# Mutating a nanobody against an SRPBCC family protein

The target is an SRPBCC family protein from Mycoplasmatota.

Target sequence: MNYQVELLIDAPFEKVATLYVDLNLMPIWEIGLKSIEHTEKHLFETNSKGIFHFEFGEHKMPMKVSVEKNDLPYQIIQIFEVPGAWNRCDNHFLDRGEQTLWQMDVTFKFENDMNLPLERFVEKTKASMTVFKTFAEKDQ

Starting nanobody, numbered sequentially rather than by an antibody scheme: EVQLVESGGGLVQAGGSLRLSCAASGSISSLDEVGWYRQAPGKQRVVVASILRPDSIDYSNSVKGRFTISRDNAKNTVYLQMNSLKPEDTAVYYCWLLFGQIVQYWGQGTQVTVSS

Folding the sequences together gives this model.
Amino acid sequence: MNYQVELLIDAPFEKVATLYVDLNLMPIWEIGLKSIEHTEKHLFETNSKGIFHFEFGEHKMPMKVSVEKNDLPYQIIQIFEVPGAWNRCDNHFLDRGEQTLWQMDVTFKFENDMNLPLERFVEKTKASMTVFKTFAEKDQ
Amino acid sequence: EVQLVESGGGLVQAGGSLRLSCAASGSISSLDEVGWYRQAPGKQRVVVASILRPDSIDYSNSVKGRFTISRDNAKNTVYLQMNSLKPEDTAVYYCWLLFGQIVQYWGQGTQVTVSS
């Protein structure tokens, strides 16, 4: 399954890209993120790997995260994995002066197909992107 | 690990009603989606109704106006009220939860049989 989503952010693209990979601020917009486990200082370097530890109420969800490519402030490609699911997010941050056009190319692979319409996944992705947009538009 | 237990299935005459319940072993208030799937004999498992974050509700066209999904976050329970049941609604009904857009939990299913 593959689709694209884009969102306009009222902030300069270098700020947006910096905030996207700021580990100290990430729990503000990555809802449920409690800790990050990694073996290197620069988790977001190309080929870096780590584990994001999410909690939703009492539910604990370790998620493997790796970076396929880091070309920030222009692009970052991340891979997210849990048992039975694989997700690739190709993020582009396009300079629009005082604004940023955030384009995301999303690929999912599931062992158990959800048989959902594509628009359902688009809506979920856009909702998550909107959380980051709201955060990035505020003063930090 | 989340465990899901469905109840409320059974045999009913066409035009009748059933209410399905799904008890979750943990909180459902922060999930991306909670809902119901069904699988008719020899067919794929398909979505029937769901509640998306924050509060959007979606129904398949075949059940719109007849089925109502709801949840009680205090009881960690999801419901499916099924009215005006048809023989075509005969299936195993599964409770389903989604975390973080990719982590799925499934119940064991409850049989619903609608006789003509």

All structures and binding changes described here are computed predictions, not experimental observations.

## Trial 1: Ser30Gly and Gly100Leu

The predicted effect of Ser30Gly with Gly100Leu is much better target engagement than the starting design achieves. In CDR3, Gly100 only grazes the target's Phe56 and Met61, whereas leucine packs against both and reaches Phe54 and Met63. Position 30, in CDR1, stays marginal. Filling this hydrophobic patch is the likely explanation, although neither mutation is tested alone. The pair becomes the running best.

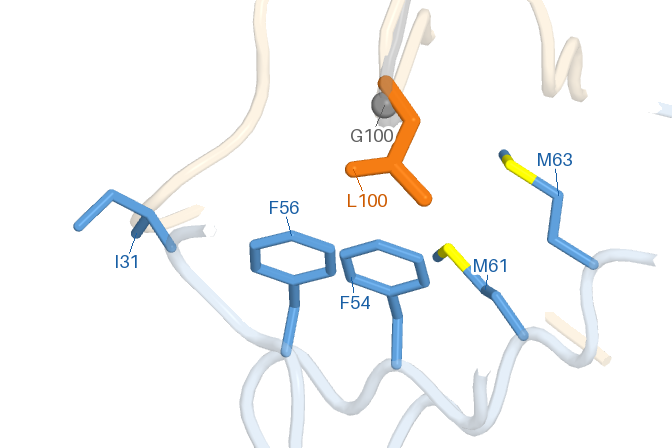
Gly100Leu beside target Ile31, Phe54, Phe56, Met61 and Met63, with the old side chain gray, the new one orange and target residues blue. In every panel, a dashed line is a polar contact in that particular model; only those that persist from model to model count as bonds in the text.

## Trial 2: Phe99Ser

In this binder, Phe99Ser reduces predicted binding. The CDR3 phenylalanine lies against target Phe56 and Met61, but serine keeps only Met61, probably because it is too short to cover both. The running best is unchanged.

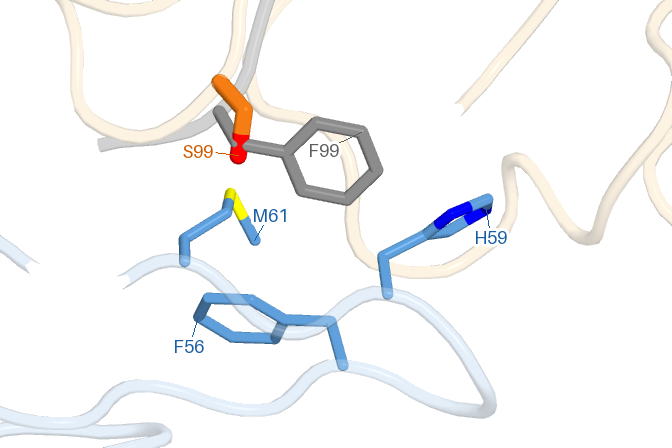
Phe99Ser with target Phe56, His59 and Met61.

## Trial 3: Phe99Arg

All told, the Phe99Arg variant is predicted to bind more strongly. Arginine retains the packing on target Phe56 and Met61, suggesting that this position needs reach more than an aromatic ring. Elsewhere, binder Leu31 gains packing on target Ile31 and a backbone hydrogen bond to target Lys124, while binder Glu33 loses its salt bridge to that lysine. Arg99 is carried forward.

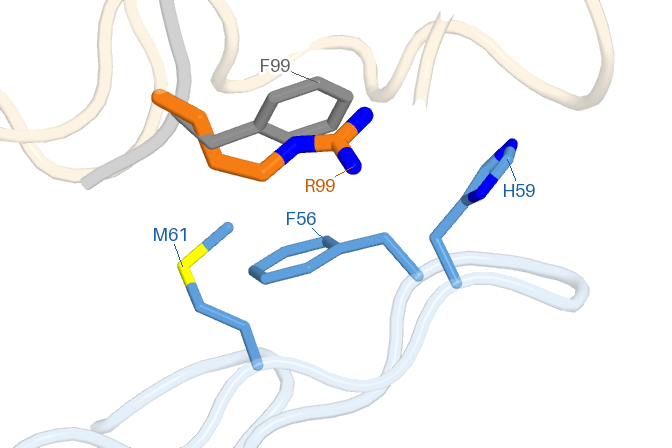
Phe99Arg with target Phe56, His59 and Met61.

## Trial 4: Gly26Leu and Ile57Gln

For this binder, Gly26Leu with Ile57Gln hinders predicted binding. Leu26 in CDR1 packs on target His59, which glycine only brushed, while Gln57 in CDR2 gives up isoleucine's faint contact with target Arg120. Backbone hydrogen bonds from binder Glu1 to His59 and from binder Ser50 to Arg120 also disappear. Either mutation could be responsible, and neither is kept.

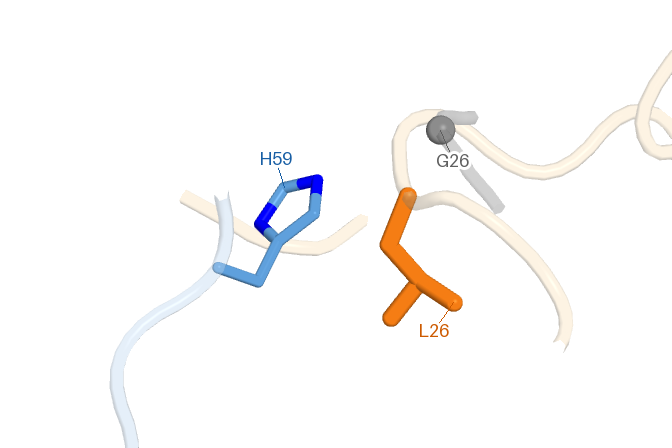
Gly26Leu with target His59.

## Trial 5: Ile51Val

Ile51Val is worth a look because it greatly impairs predicted binding. Both residues make only glancing contact with target Arg120, so the direct contacts explain little. The CDR2 neighbors do change: Ser50 loses its backbone hydrogen bond to Arg120, and Leu52 leaves target Glu123. Isoleucine may help position the loop, and it stays.

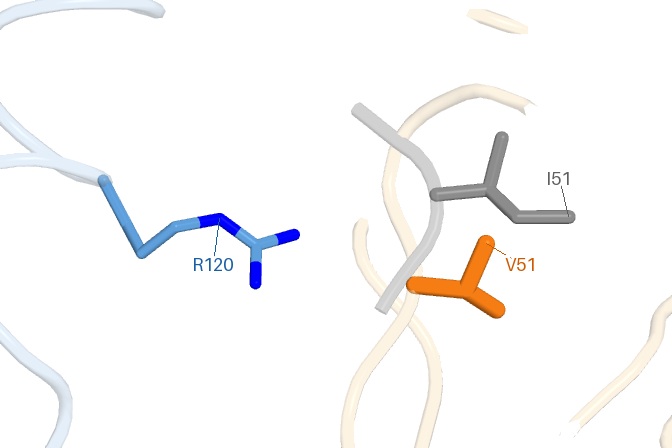
Ile51Val with target Arg120.

## Trial 6: Gln104Thr

The Gln104Thr variant's predicted affinity appears far lower than that of the running best. This CDR3 glutamine hydrogen-bonds to target Asn112, including its backbone, and packs on Met114. Threonine preserves only the packing, presumably because its hydroxyl cannot reach as far as glutamine's amide. Gln104 remains.

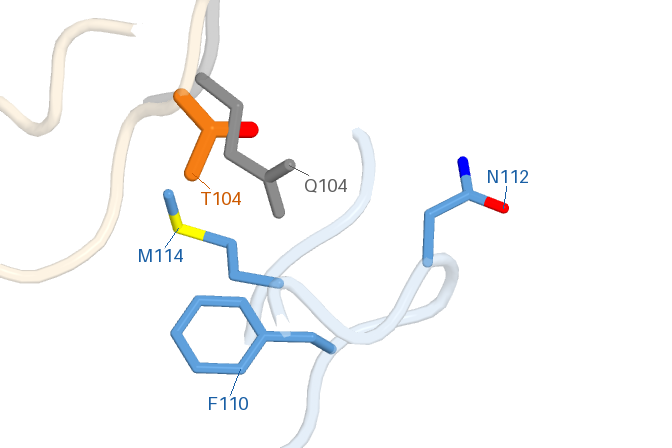
Gln104Thr with target Phe110, Asn112 and Met114.

## Trial 7: Tyr105Met

The computed effect of Tyr105Met is sharply reduced target engagement. At the end of CDR3, tyrosine's light contact with target Met61 gives way to an equally light one with Met114. The binder's Glu1, Tyr37 and Ser50 all lose hydrogen bonds to the target, and new ones elsewhere do not appear to compensate. The ring may support the binding arrangement indirectly, and it is retained.

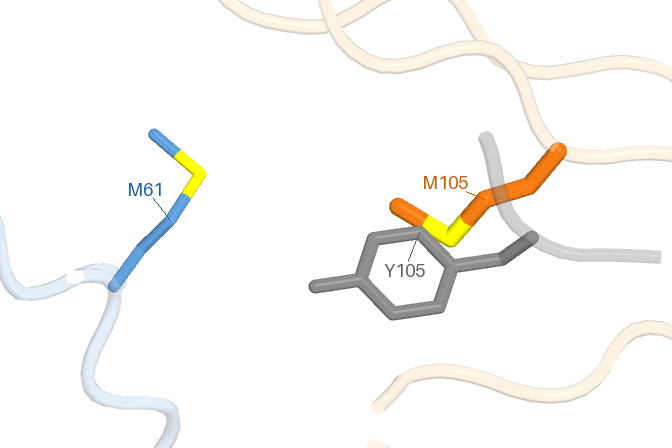
Tyr105Met with target Met61.

## Trial 8: Leu100Trp and Gln104Lys

In this binder, Leu100Trp with Gln104Lys greatly reduces predicted binding. The variant cannot be placed reliably on the target, so its contacts are unknown. Tryptophan may overfill the hydrophobic patch that leucine occupies, or lysine may be a poor substitute for glutamine beside target Asn112. Both mutations are dropped.

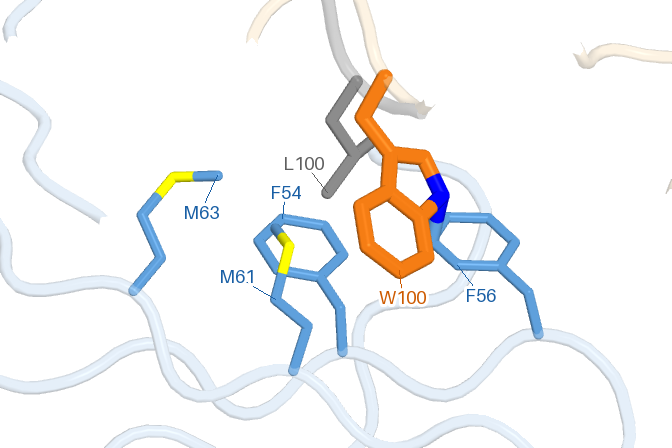
Leu100Trp with target Phe54, Phe56, Met61 and Met63.

## Trial 9: Ser50Gly and Tyr105Asn

Overall, the variant carrying Ser50Gly and Tyr105Asn is expected to bind much more weakly. Ser50 in CDR2 holds target Arg120 through backbone and side-chain hydrogen bonds, while glycine scarcely meets it. Asn105 behaves like the earlier methionine, drifting toward target Met114 as binder Tyr37 loses its hydrogen bond there. Since replacing Tyr105 alone is already costly, the share due to Ser50Gly is unclear. Neither is kept.

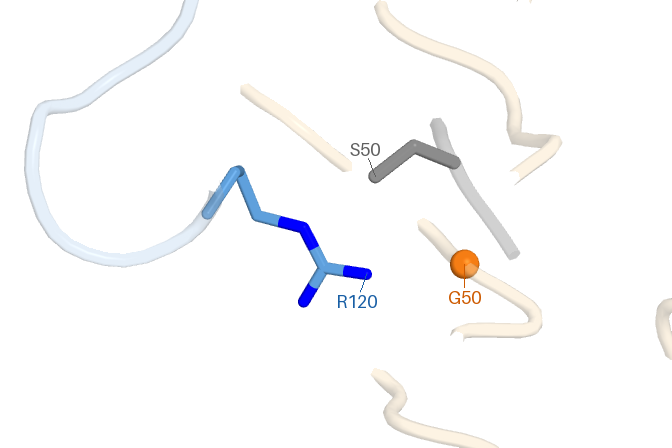
Ser50Gly with target Arg120.

## Trial 10: Leu31Trp and Leu98Trp

For this binder, Leu31Trp with Leu98Trp severely hinders predicted binding. In CDR1, Trp31 makes no lasting contact, forfeiting leucine's hold on target Ile31 and Lys124. In CDR3, Trp98 keeps target Phe121 but trades Met114 for Arg120 and Lys124, and binder Tyr37 also lets go of Met114. One or both rings may be too bulky, and the leucines stay.

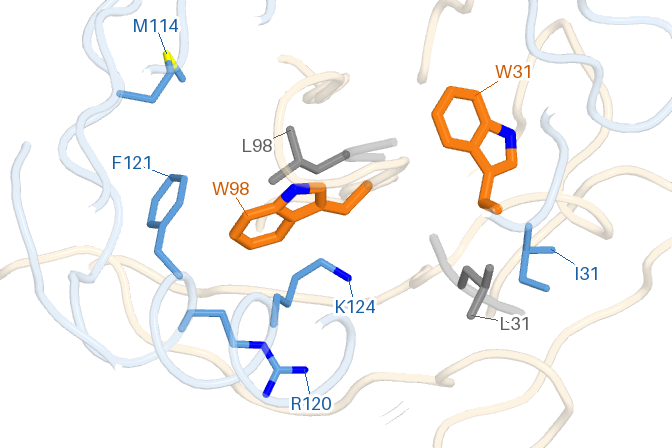
Leu31Trp and Leu98Trp with target Ile31, Met114, Arg120, Phe121 and Lys124.

## Trial 11: Gln101Lys

Gln101Lys deserves attention because it substantially impairs predicted binding. The CDR3 glutamine packs on target Phe108 and Lys124 and hydrogen-bonds to Thr125 and the backbone of Phe121. Lysine keeps only the contact with Lys124. Losing the amide, which can both donate and accept hydrogen bonds, probably matters, and like charges may add repulsion. The mutation is discarded.

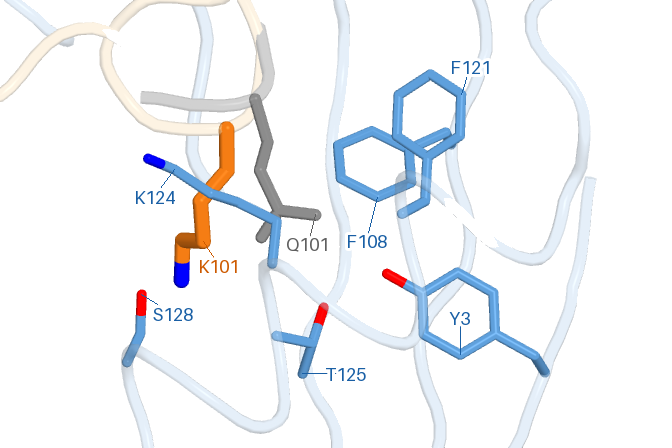
Gln101Lys with target Tyr3, Phe108, Phe121, Lys124, Thr125 and Ser128.

## Trial 12: Ser27Gly

The Ser27Gly variant's computed affinity seems far lower than that of the running best. This CDR1 serine only skims target Gly57, and losing that contact hardly explains so large a change. Glycine might make the loop too flexible, and the distant backbone hydrogen bond from binder Ser50 to target Arg120 also disappears. Ser27 stays.

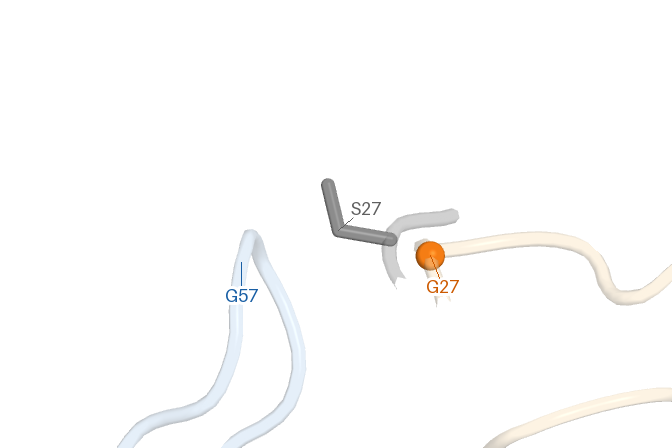
Ser27Gly with target Gly57.

## Trial 13: Glu33Leu

The predicted effect of Glu33Leu is improved target engagement relative to the running best. In CDR1, glutamate's salt bridge to target Arg120 is replaced by leucine packing on Arg120 and Lys124. Both have long hydrocarbon stems beneath their charged tips, which can suit a nonpolar partner. Binder Leu31 also gains contact with target Ala127 and Val131, although binder Arg53 loses its salt bridge to target Glu123. Leu33 joins the running best.

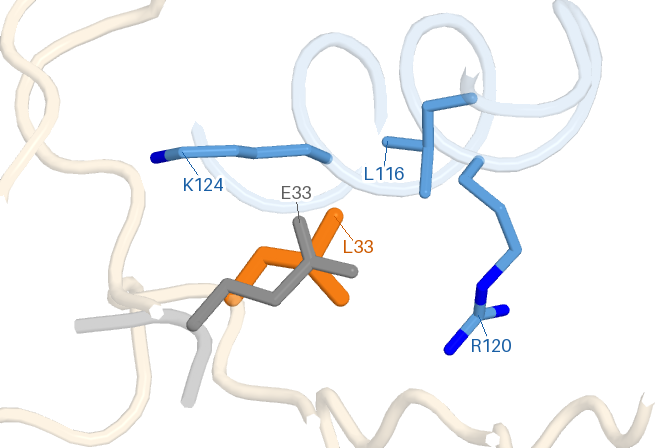
Glu33Leu with target Leu116, Arg120 and Lys124.

## Trial 14: Ser50His and Gln101Ile

In this binder, Ser50His with Gln101Ile sharply reduces predicted binding. His50 rests on target Pro117 instead of hydrogen-bonding to Arg120. Gln101, which in the running best hydrogen-bonds to target Thr125 and Ser128, becomes an isoleucine that simply packs on Phe121. Both sites exchange polar contacts for packing, so either could drive the loss. Neither mutation is carried forward.

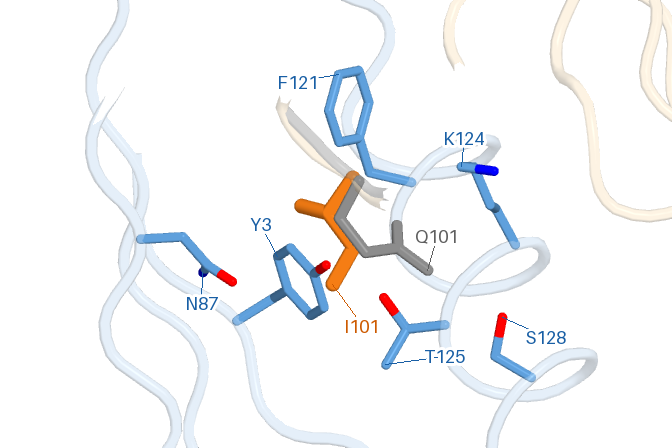
Gln101Ile with target Tyr3, Asn87, Phe121, Lys124, Thr125 and Ser128.

## Trial 15: Leu33Asp

On balance, the Leu33Asp variant is predicted to bind far more weakly. Aspartate forms a salt bridge with target Lys124 but gives up leucine's packing, and binder Leu31 withdraws from target Ala127 and Val131. With both acids trailing leucine, nonpolar contact seems more valuable here than charge pairing, perhaps because burying a carboxylate means stripping away its water. Leu33 is retained.

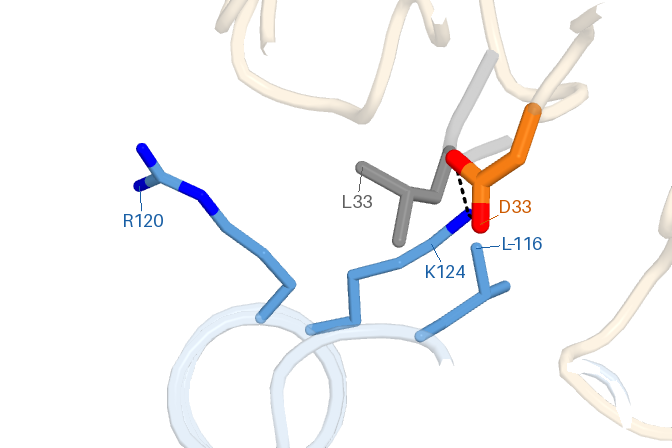
Leu33Asp with target Leu116, Arg120 and Lys124.

## Trial 16: Ser27Ala

For this binder, Ser27Ala is predicted to be roughly neutral for binding. Serine's faint contacts with target Phe56 and Gly57 vanish at little apparent cost. Alanine and glycine both lack the hydroxyl and lose target contact, so glycine's penalty more likely reflects backbone flexibility. The running best keeps Ser27.

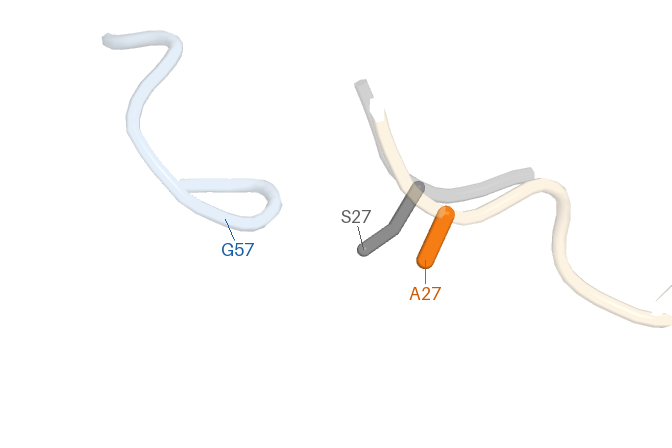
Ser27Ala with target Gly57.

## What this target wants from a binder

The best design overall comes from trial 13 and carries Ser30Gly, Glu33Leu, Phe99Arg and Gly100Leu. Its interface is modelled with confidence, and its predicted binding is far better than that of the starting nanobody.

Final sequence: EVQLVESGGGLVQAGGSLRLSCAASGSISGLDLVGWYRQAPGKQRVVVASILRPDSIDYSNSVKGRFTISRDNAKNTVYLQMNSLKPEDTAVYYCWLLRLQIVQYWGQGTQVTVSS

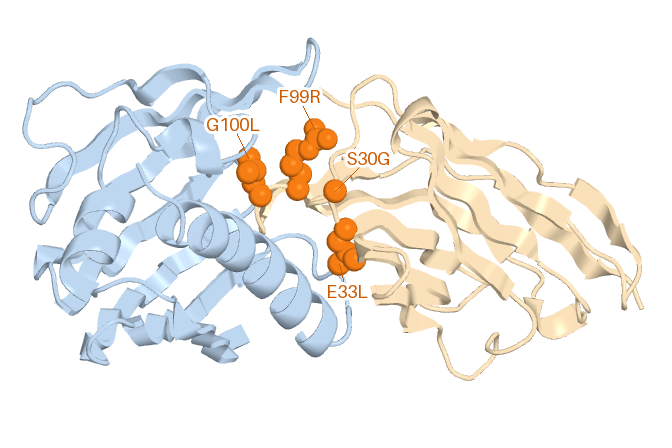
The whole final complex, with the target pale blue, the binder pale orange and side chains that differ from the start as orange spheres.

The predictions favor a CDR3 that covers the target's hydrophobic strand residues. Binder Leu100 sits on Phe54, Phe56 and Met63, with a long side chain at 99 reaching Phe56. Binder Ile102 and Val103, never varied here, extend this packing around target Val82.

Along the target helix containing Arg120 and Lys124, the predictions favor leucines at binder positions 31, 33 and 98, alongside hydrogen bonds from binder Ser50 to Arg120 and from binder Gln101 to Thr125 and Ser128. Target Met114 is held by binder Tyr37, Trp96 and Gln104. Glutamine is preferred at 104, although its hydrogen bonds to target Asn112 are absent from the final model.

The predictions disfavor acids at binder position 33, serine at 99, lysine at 101, threonine at 104 and glycine at 27. Tryptophans at 31, 98 and 100 also fare poorly, though only paired mutations test them. Binder Ile51 and Tyr105 are best preserved, since replacing them carries a large predicted cost despite their slight contact with the target.